Single swaps in a minibinder against thymidylate kinase

The target is thymidylate kinase: MADLVRGIKNRKPKWYGTKKFGGLPYIKDLEISGSLIVIEGPDASGRSTQIEMLTAKLEADGYAVLNTGLNRSDLISQGILEAKRNVSLGKRTLALFYAADFADQLEQKIIPALQAGYVVLADRYIYTLMARNTIRGIKRKWSNDLFSFALVPDMTFYIDVDPYTLVHRVFEKRQSLDYYESGADLGISDDMFESFIIYQQKLAKEFVVLKKKFNLTLVNGNYSAEETYKRLEKQISKSLSKVS

The starting binder is: SFEGMTPEDRRDDKKLVTNIIVVLMHAFAKYPDAVADLQEAKKKDLDLAEALKTIDEIARKNGLEDYVN

Predicted starting complex, target first:
């Protein structure tokens, strides 16, 4: 049997902003052939499990897959960690550090993989960063402008899980939570359980806003990991077969 | 021990500074004078402390201090 090559065509990506300031990315006339798929969701919503299962399926289907996530830039992660340890940084300065880390990951990992025809499964994207900014009182317009350098994903999913289910999962698994990323910096409550619930409720409310603005697809994550997977995989496979 | 640092750790907080300036240029896209000032700052070999100070000065000069405080 002759080799059957999927008809993957180079295409120009969509960007959230209309201006490119000699910067991110420094790629004039960028063309990509891969697909960017974002899995958003609260802590303990099962994102990592879903990405693992999706990666296995897509690789079995013949796709090259790259997994990526927030704070995974080799260049920036050390600076963010040091800033957190020495912190009296303002909330906007810390937001700039997270944006710079994402910009490096976009330039160094995401874009090259998309140019090489990879399916990129992103464990969170700009939406988590925007939501964290809004909860801390940063205006949504500021965050929208800040992240205008980002590519528009081909698909974005939000795994929707009840806050009390999240608490159960976090404390049963004894997950380690970052001080800033868990909302502990906000001083919501001395009770870690209560603080986590309230913070997750605030995030969930903000994602209702982001769903409308950025056309996120909600996926019910209150059921089994397998049930959530079936819903994600069906939509992803359908979309990828149309693009090929 | 290398004081807890590798060559890669020392290599380039400069990329962090560069990226901060570039993402701010996108945030200030509607303010050409601020973008021009940021482009000039990007050309300098600033460390992080110098960059944050320069960014604050640029924001104040252009009436944008609410965006960086």
């Amino acid at each position: 049997m002759a080799d059957l090559v999927r008809g993957i065509k180079n295409r120009k990506p969509k960007w959230y902003g209309t201006k490119k300031f000699g910067g991110l990315p420094y790629i004039k006339d960028l063309e990509i052939s891969g697909s960017l798929i974002v899995i958003e969701g609260p802590d303990a919503s099962g994102r990592s499990t879903q990405i693992e299962m999706l990666t296995a399926k897509l690789e079995a289907d013949g796709y090259a897959v790259l997994n990526t996530g927030l704070n995974r830039s080799d260049l920036i992660s050390q600076g963010i960690l040091e800033a957190k340890r020495n912190v009296s940084l303002g909330k906007r300065t810390l937001a700039l550090f997270y944006a710079a880390d994402f910009a490096d990951q976009l330039e160094q990992k995401i874009i090259p993989a998309l140019q090489a025809g990879y399916v990129v499964l992103a464990d969170r994207y700009i939406y988590t960063l925007m939501a964290r900014n809004t909860i801390r009182g940063i205006k949504r317009k500021w965050s929208n402008d800040l992240f205008s350098f980002a590519l528009v994903p081909d698909m974005t999913f939000y795994i929707d899980v009840d806050p009390y289910t999240l608490v159960h999962r976090v404390f049963e698994k004894r997950q380690s939570l970052d001080y800033y990323e868990s909302g502990a910096d906000l001083g919501i409550s001395d009770d870690m359980f209560e603080s986590f619930i309230i913070y997750q409720q605030k995030l969930a409310k903000e994602f209702v806003v982001l769903k409308k603005k950025f056309n996120l697809t909600l996926v019910n994550g209150n059921y089994s990991a397998e049930e959530t997977y079936k819903r994600l995989e069906k939509q992803i496979s359908k979309s990828l077969s149309k693009v090929s | 021990s290398f004081e807890g640092m590798t060559p890669e750790d020392r290599r380039d907080d400069k990329k962090l500074v560069t990226n901060i300036i570039v993402v701010l240029m996108h945030a200030f896209a509607k303010y050409p004078d601020a973008v021009a000032d940021l482009q000039e700052a990007k050309k300098k070999d600033l460390d992080l402390a110098e960059a944050l100070k320069t960014i604050d000065e640029i924001a104040r000069k252009n009436g944008l201090e609410d965006y960086v405080n």

All structures and outcomes here come from computed predictions, not from measurements.

H26R yields a binder predicted to grip the target less firmly than its parent, the starting design. In the binder's first helix, H26 rests against target F21 and F149. The arginine mutant cannot be placed reliably, so its contacts offer no explanation, and histidine stays.

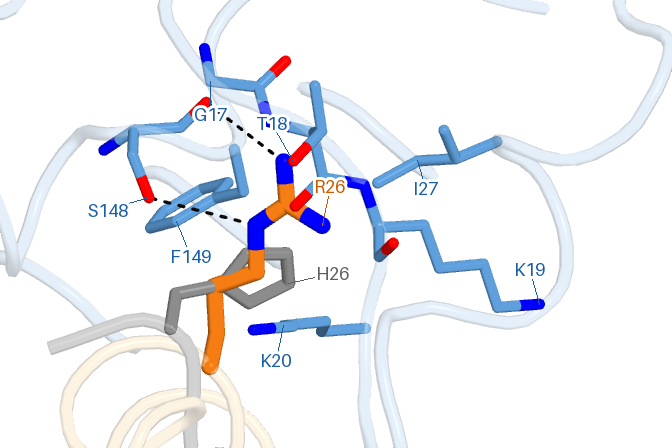
H26R near target K19, S148 and F149, with the old side chain in gray, the new one in orange and target residues in blue. In every panel, a dashed line is a polar contact in that particular model; the text goes by what most predictions agree on, which may be fewer bonds.

D12L is a winner for predicted binding, by a wide margin. In the first helix, D12 touches target L75, whereas leucine lies against both D74 and L75. Binder L16 also reaches L75, although binder L52 loses target T93 and binder Y67 loses its backbone hydrogen bond to target W142. Leucine probably helps by covering a nonpolar surface and removing a negative charge near D74. This mutant becomes the parent.

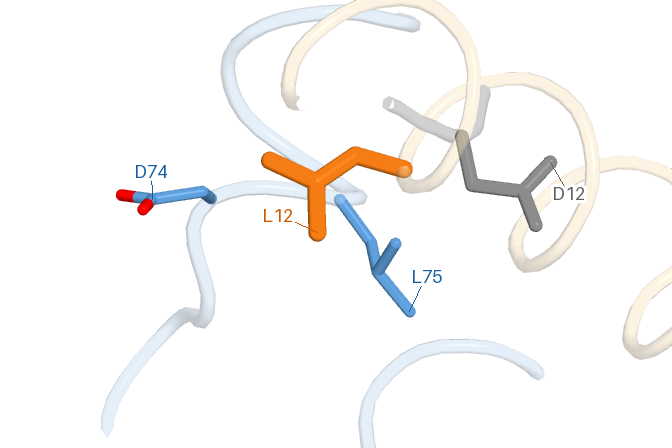
D12L beside target D74 and L75, with the old binder laid onto the new pose.

As a result of L48F, much predicted affinity is lost. From the third helix, L48 meets target G79 and F97, but phenylalanine keeps only F97. Binder L16 also leaves target L75, while binder L52 picks up target L89. The rigid ring may fit poorly where leucine nestles against glycine, and the swap is dropped.

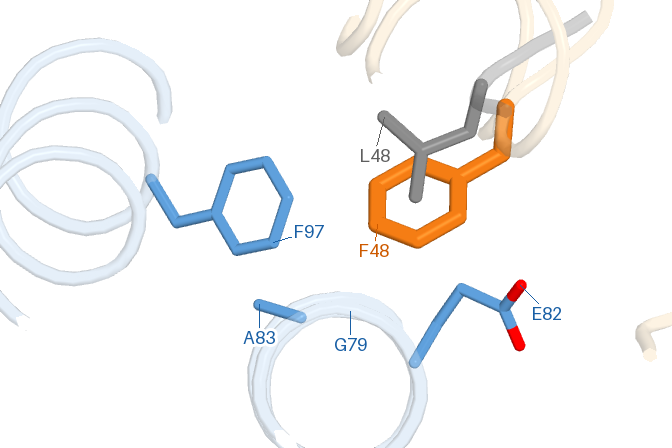
L48F with target G79, E82, A83 and F97.

What K15E does is reduce predicted binding. K15, in the first helix, lies along target L75 and forms a salt bridge with target E107. Glutamate loses the bridge and only grazes L75, and binder L16 slips off L75 too. An acid seems ill suited to this acidic neighborhood, so lysine is retained.

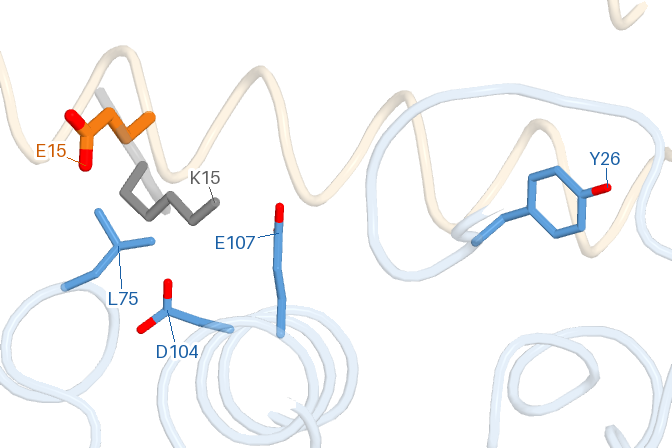
K15E with target L75, D104 and E107.

For the A49K mutant, binding is expected to be on par with the parent's. Neither side chain at this third-helix position makes lasting contact with the target, which probably explains the tolerance. Elsewhere, binder H26 meets target L24 and binder Y67 regains its bond to target W142, without evident benefit. The swap is not carried forward.

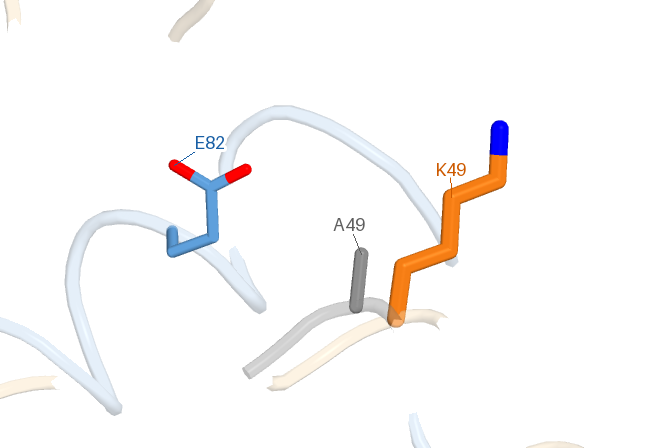
A49K with target E82.

The computed verdict on L16W is a loss. In the first helix, L16 touches target L75, while tryptophan hydrogen-bonds to the L75 backbone and spreads over target L75, I76, G79, F97 and A100. Other contacts appear too, including a salt bridge from binder K15 to target D104. These additions do not explain the decline, though crowding is possible. Leucine stays.

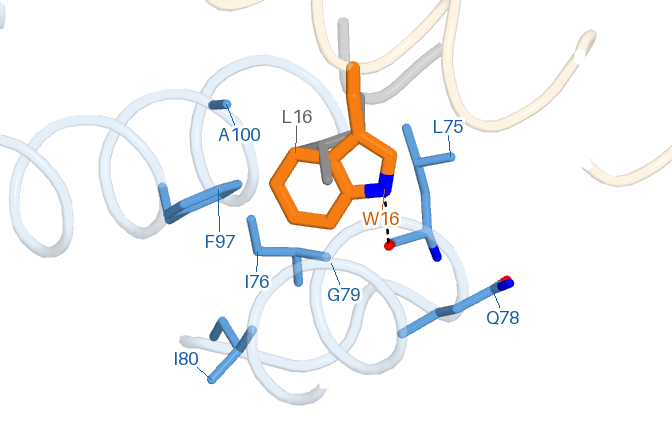
L16W among target L75, I76, G79, F97 and A100.

L12Y gives a binder that, in the model, holds the target less firmly than the parent does. Tyrosine keeps leucine's contact with target D74 but gives up L75, and the return of the bond from binder Y67 to target W142 does not compensate. The site appears to prefer an aliphatic side chain to either an acid or a large ring, and L12 is kept.

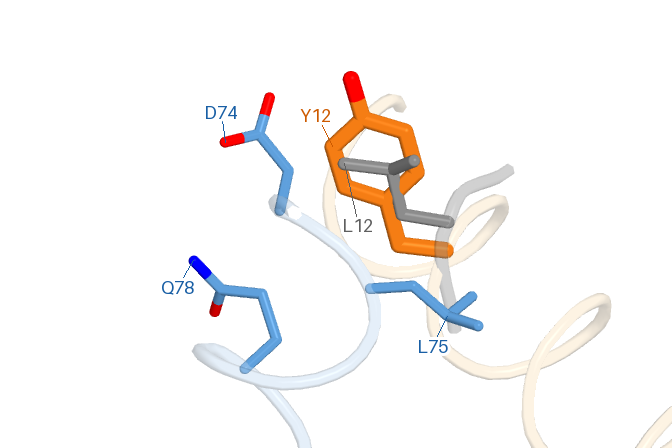
L12Y with target D74, L75 and Q78.

A27R is a heavy loser for predicted binding. A27, in the first helix, sits against target D145 and L146. Arginine forms a salt bridge with D145 and reaches target W142, but it leaves L146 and the whole binder shifts. Binder V35 loses target F21, while binder D56 pairs with target R92. The long side chain probably lacks room, whatever its charge offers, so alanine remains.

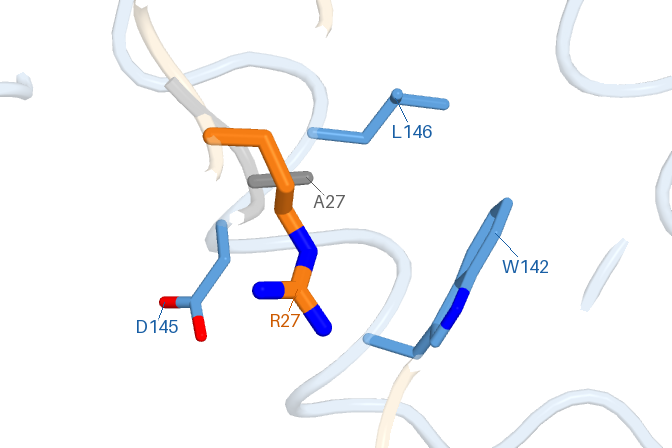
A27R with target W142, D145 and L146.

With V23F, modelled affinity falls sharply. V23 projects from the first helix into a hydrophobic patch formed by target A99, L146 and F149. No dependable bound arrangement emerges for the mutant, so it is only an inference that the ring is too large. The parent is unchanged.

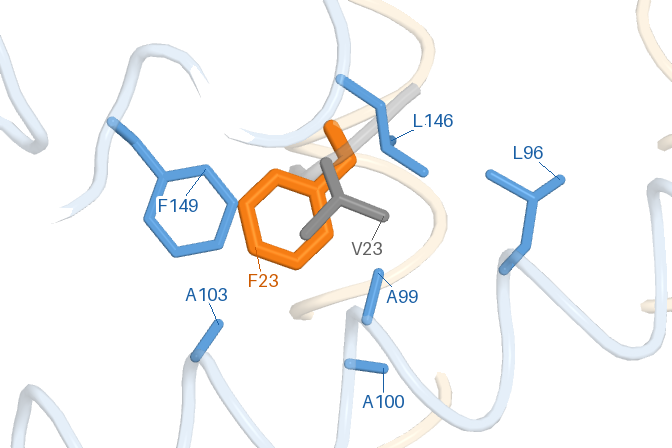
V23F among target A99, L146 and F149.

The effect of V23L is to weaken predicted binding. Leucine keeps target A99 and F149 and adds A100 and A103, but loses L146. Binder K15 switches its salt bridge from target E107 to D104, and binder V35 leaves target F21. Together with V23F, this suggests a pocket sized for valine, which is retained.

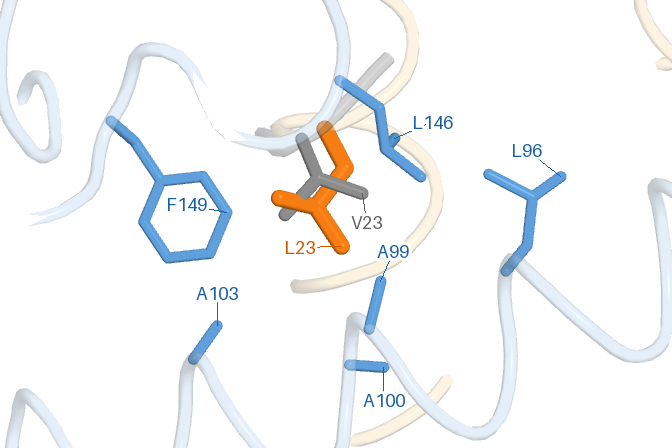
V23L among target A99, A100, A103, L146 and F149.

The A29H mutant is expected to bind more weakly than the parent. A29, in the loop after the first helix, touches target F21. Histidine keeps that contact and adds target D145, while binder H26 gains a hydrogen bond to target S148. The contacts leave the loss unexplained, and the swap is set aside.

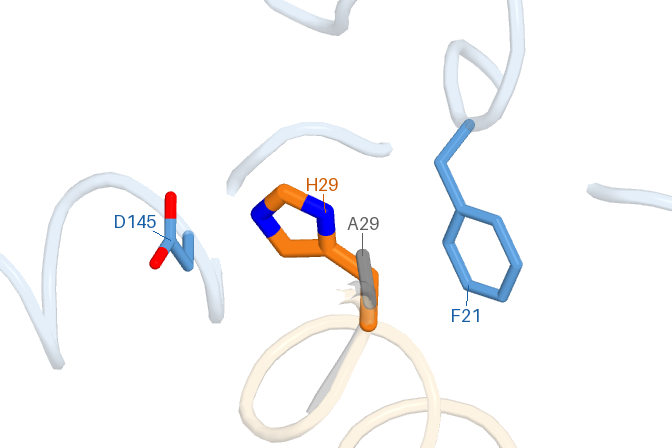
A29H with target F21 and D145.

For H26N, the computed verdict is neutral. In the parent, H26 lies against target F21 and F149 and hydrogen-bonds to the backbone of target G23. Asparagine retains only F149, and binder L16 loses target L75. Histidine's additional contacts therefore seem dispensable, even though arginine is a poor substitute. The parent keeps H26.

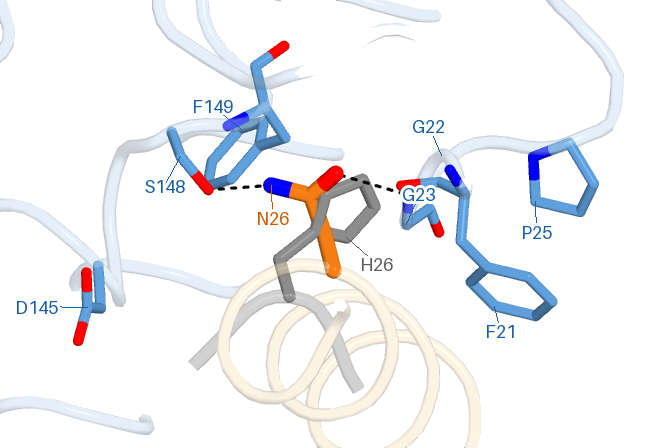
H26N with target F21, G23 and F149.

N19L produces a binder predicted to grip more firmly than the parent. Within the first helix, N19 touches target A100 and hydrogen-bonds to its backbone. Leucine gives up the bond and rests on target A100 and D104. Binder K15 moves its salt bridge from target E107 to D104, binder D9 and V22 reach target Q78 and G23 respectively, and binder H26 leaves target F21. Nonpolar packing may be worth more here than a polar group that must shed water to bind. The new parent is D12L/N19L.

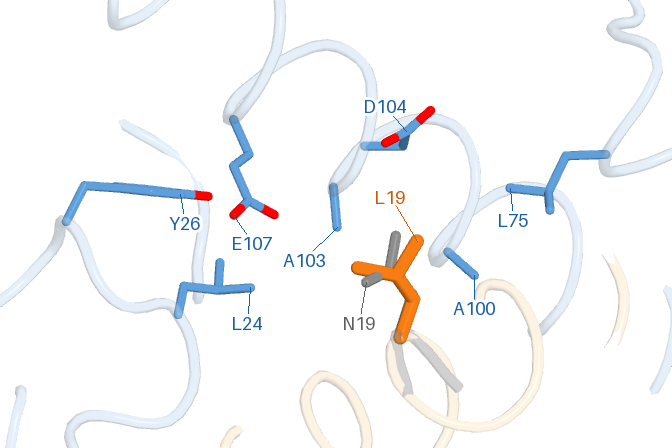
N19L with target A100, A103, D104 and E107.

K15N counts as a major setback for predicted binding. In this parent, K15 runs along target L75 and pairs with target D104. The mutant's placement is too uncertain to read contacts from, but short, neutral asparagine presumably cannot fill both roles. As with K15E, the result suggests a need for reach and positive charge, and lysine stays.

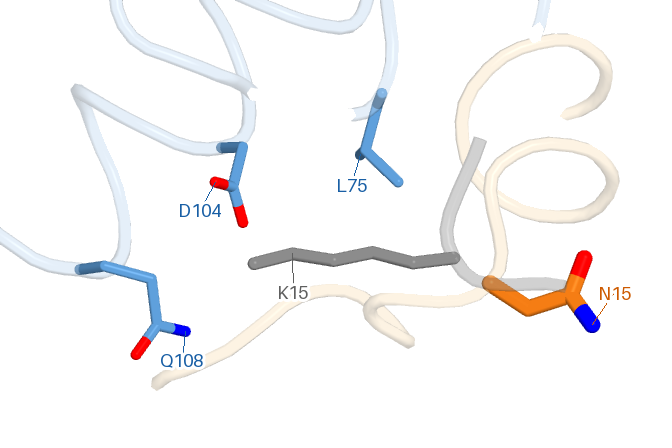
K15N with target L75, D104 and Q108.

As a result of A29W, predicted affinity is lost. Tryptophan touches target F21, as alanine does, but gains no new partner. Meanwhile binder D9 loses target Q78, and binder L48 loses target G79 and E82. Since histidine also fares worse, bulk in this loop may disturb how the binder sits. Alanine is kept.

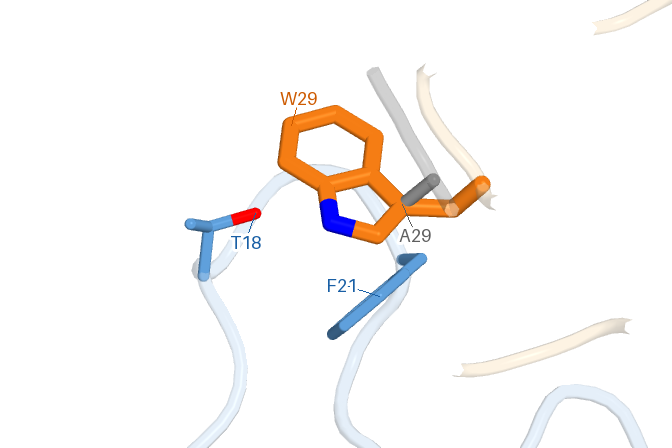
A29W with target T18 and F21.

What D13S does is boost predicted binding. D13, in the first helix, only brushes target E82, whereas serine forms a hydrogen bond with it. The likely benefit is that a small hydrogen-bond donor replaces a negative charge facing another acid. The swap is carried forward.

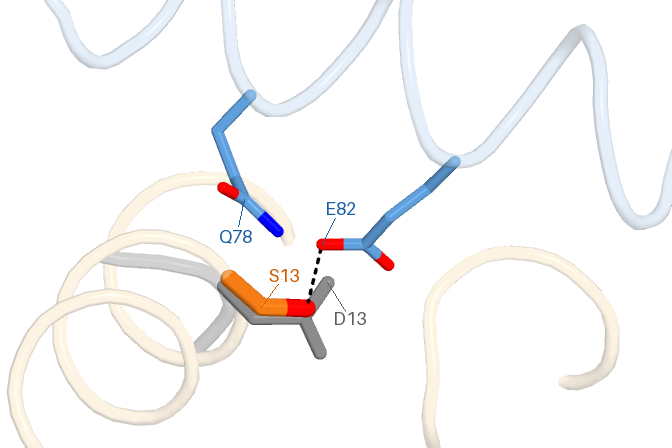
D13S with target Q78 and E82.

The best design overall is D12L/D13S/N19L, which has a confidently modelled interface and is predicted to bind far better than the start: SFEGMTPEDRRLSKKLVTLIIVVLMHAFAKYPDAVADLQEAKKKDLDLAEALKTIDEIARKNGLEDYVN

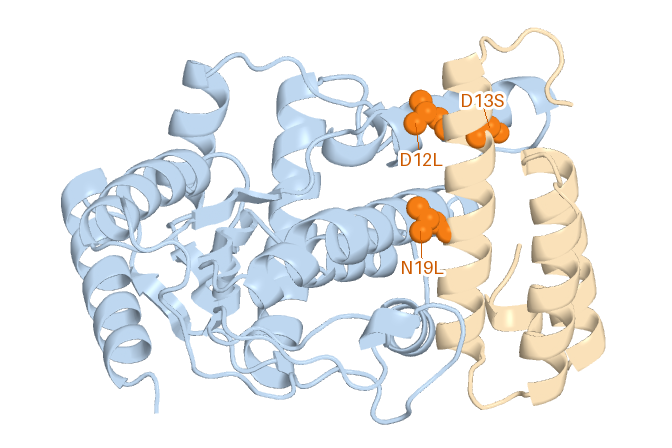
The final complex, with the target in pale blue, the binder in pale orange and the D12L/D13S/N19L side chains as orange spheres.

Against this target, the predictions favor a binder whose first helix presents a mostly aliphatic face. Leucine suits binder position 12, against target D74 and L75, and position 19, against target A100 and D104. Binder L16 and I20, with L48 from the third helix, gather around target F97, while binder V23 fits the patch of target A99, L146 and F149. The target's acids are best met by lysine at binder position 15, paired with D104, and serine at 13, bonded to E82. Binder D66, Y67 and N69 add contacts around target R92 and W142, though no swap tests their importance.

The predictions also favor keeping alanine at binder positions 27 and 29, and they tolerate asparagine at 26 and lysine at 49. They disfavor acids at 12, 13 and 15, asparagine at 15 and 19, arginine at 26 and 27, enlargement of V23, and aromatic rings at 12, 16, 29 and 48. Side chains of matching size and charge generally fare better in these models than larger ones that merely touch more of the target.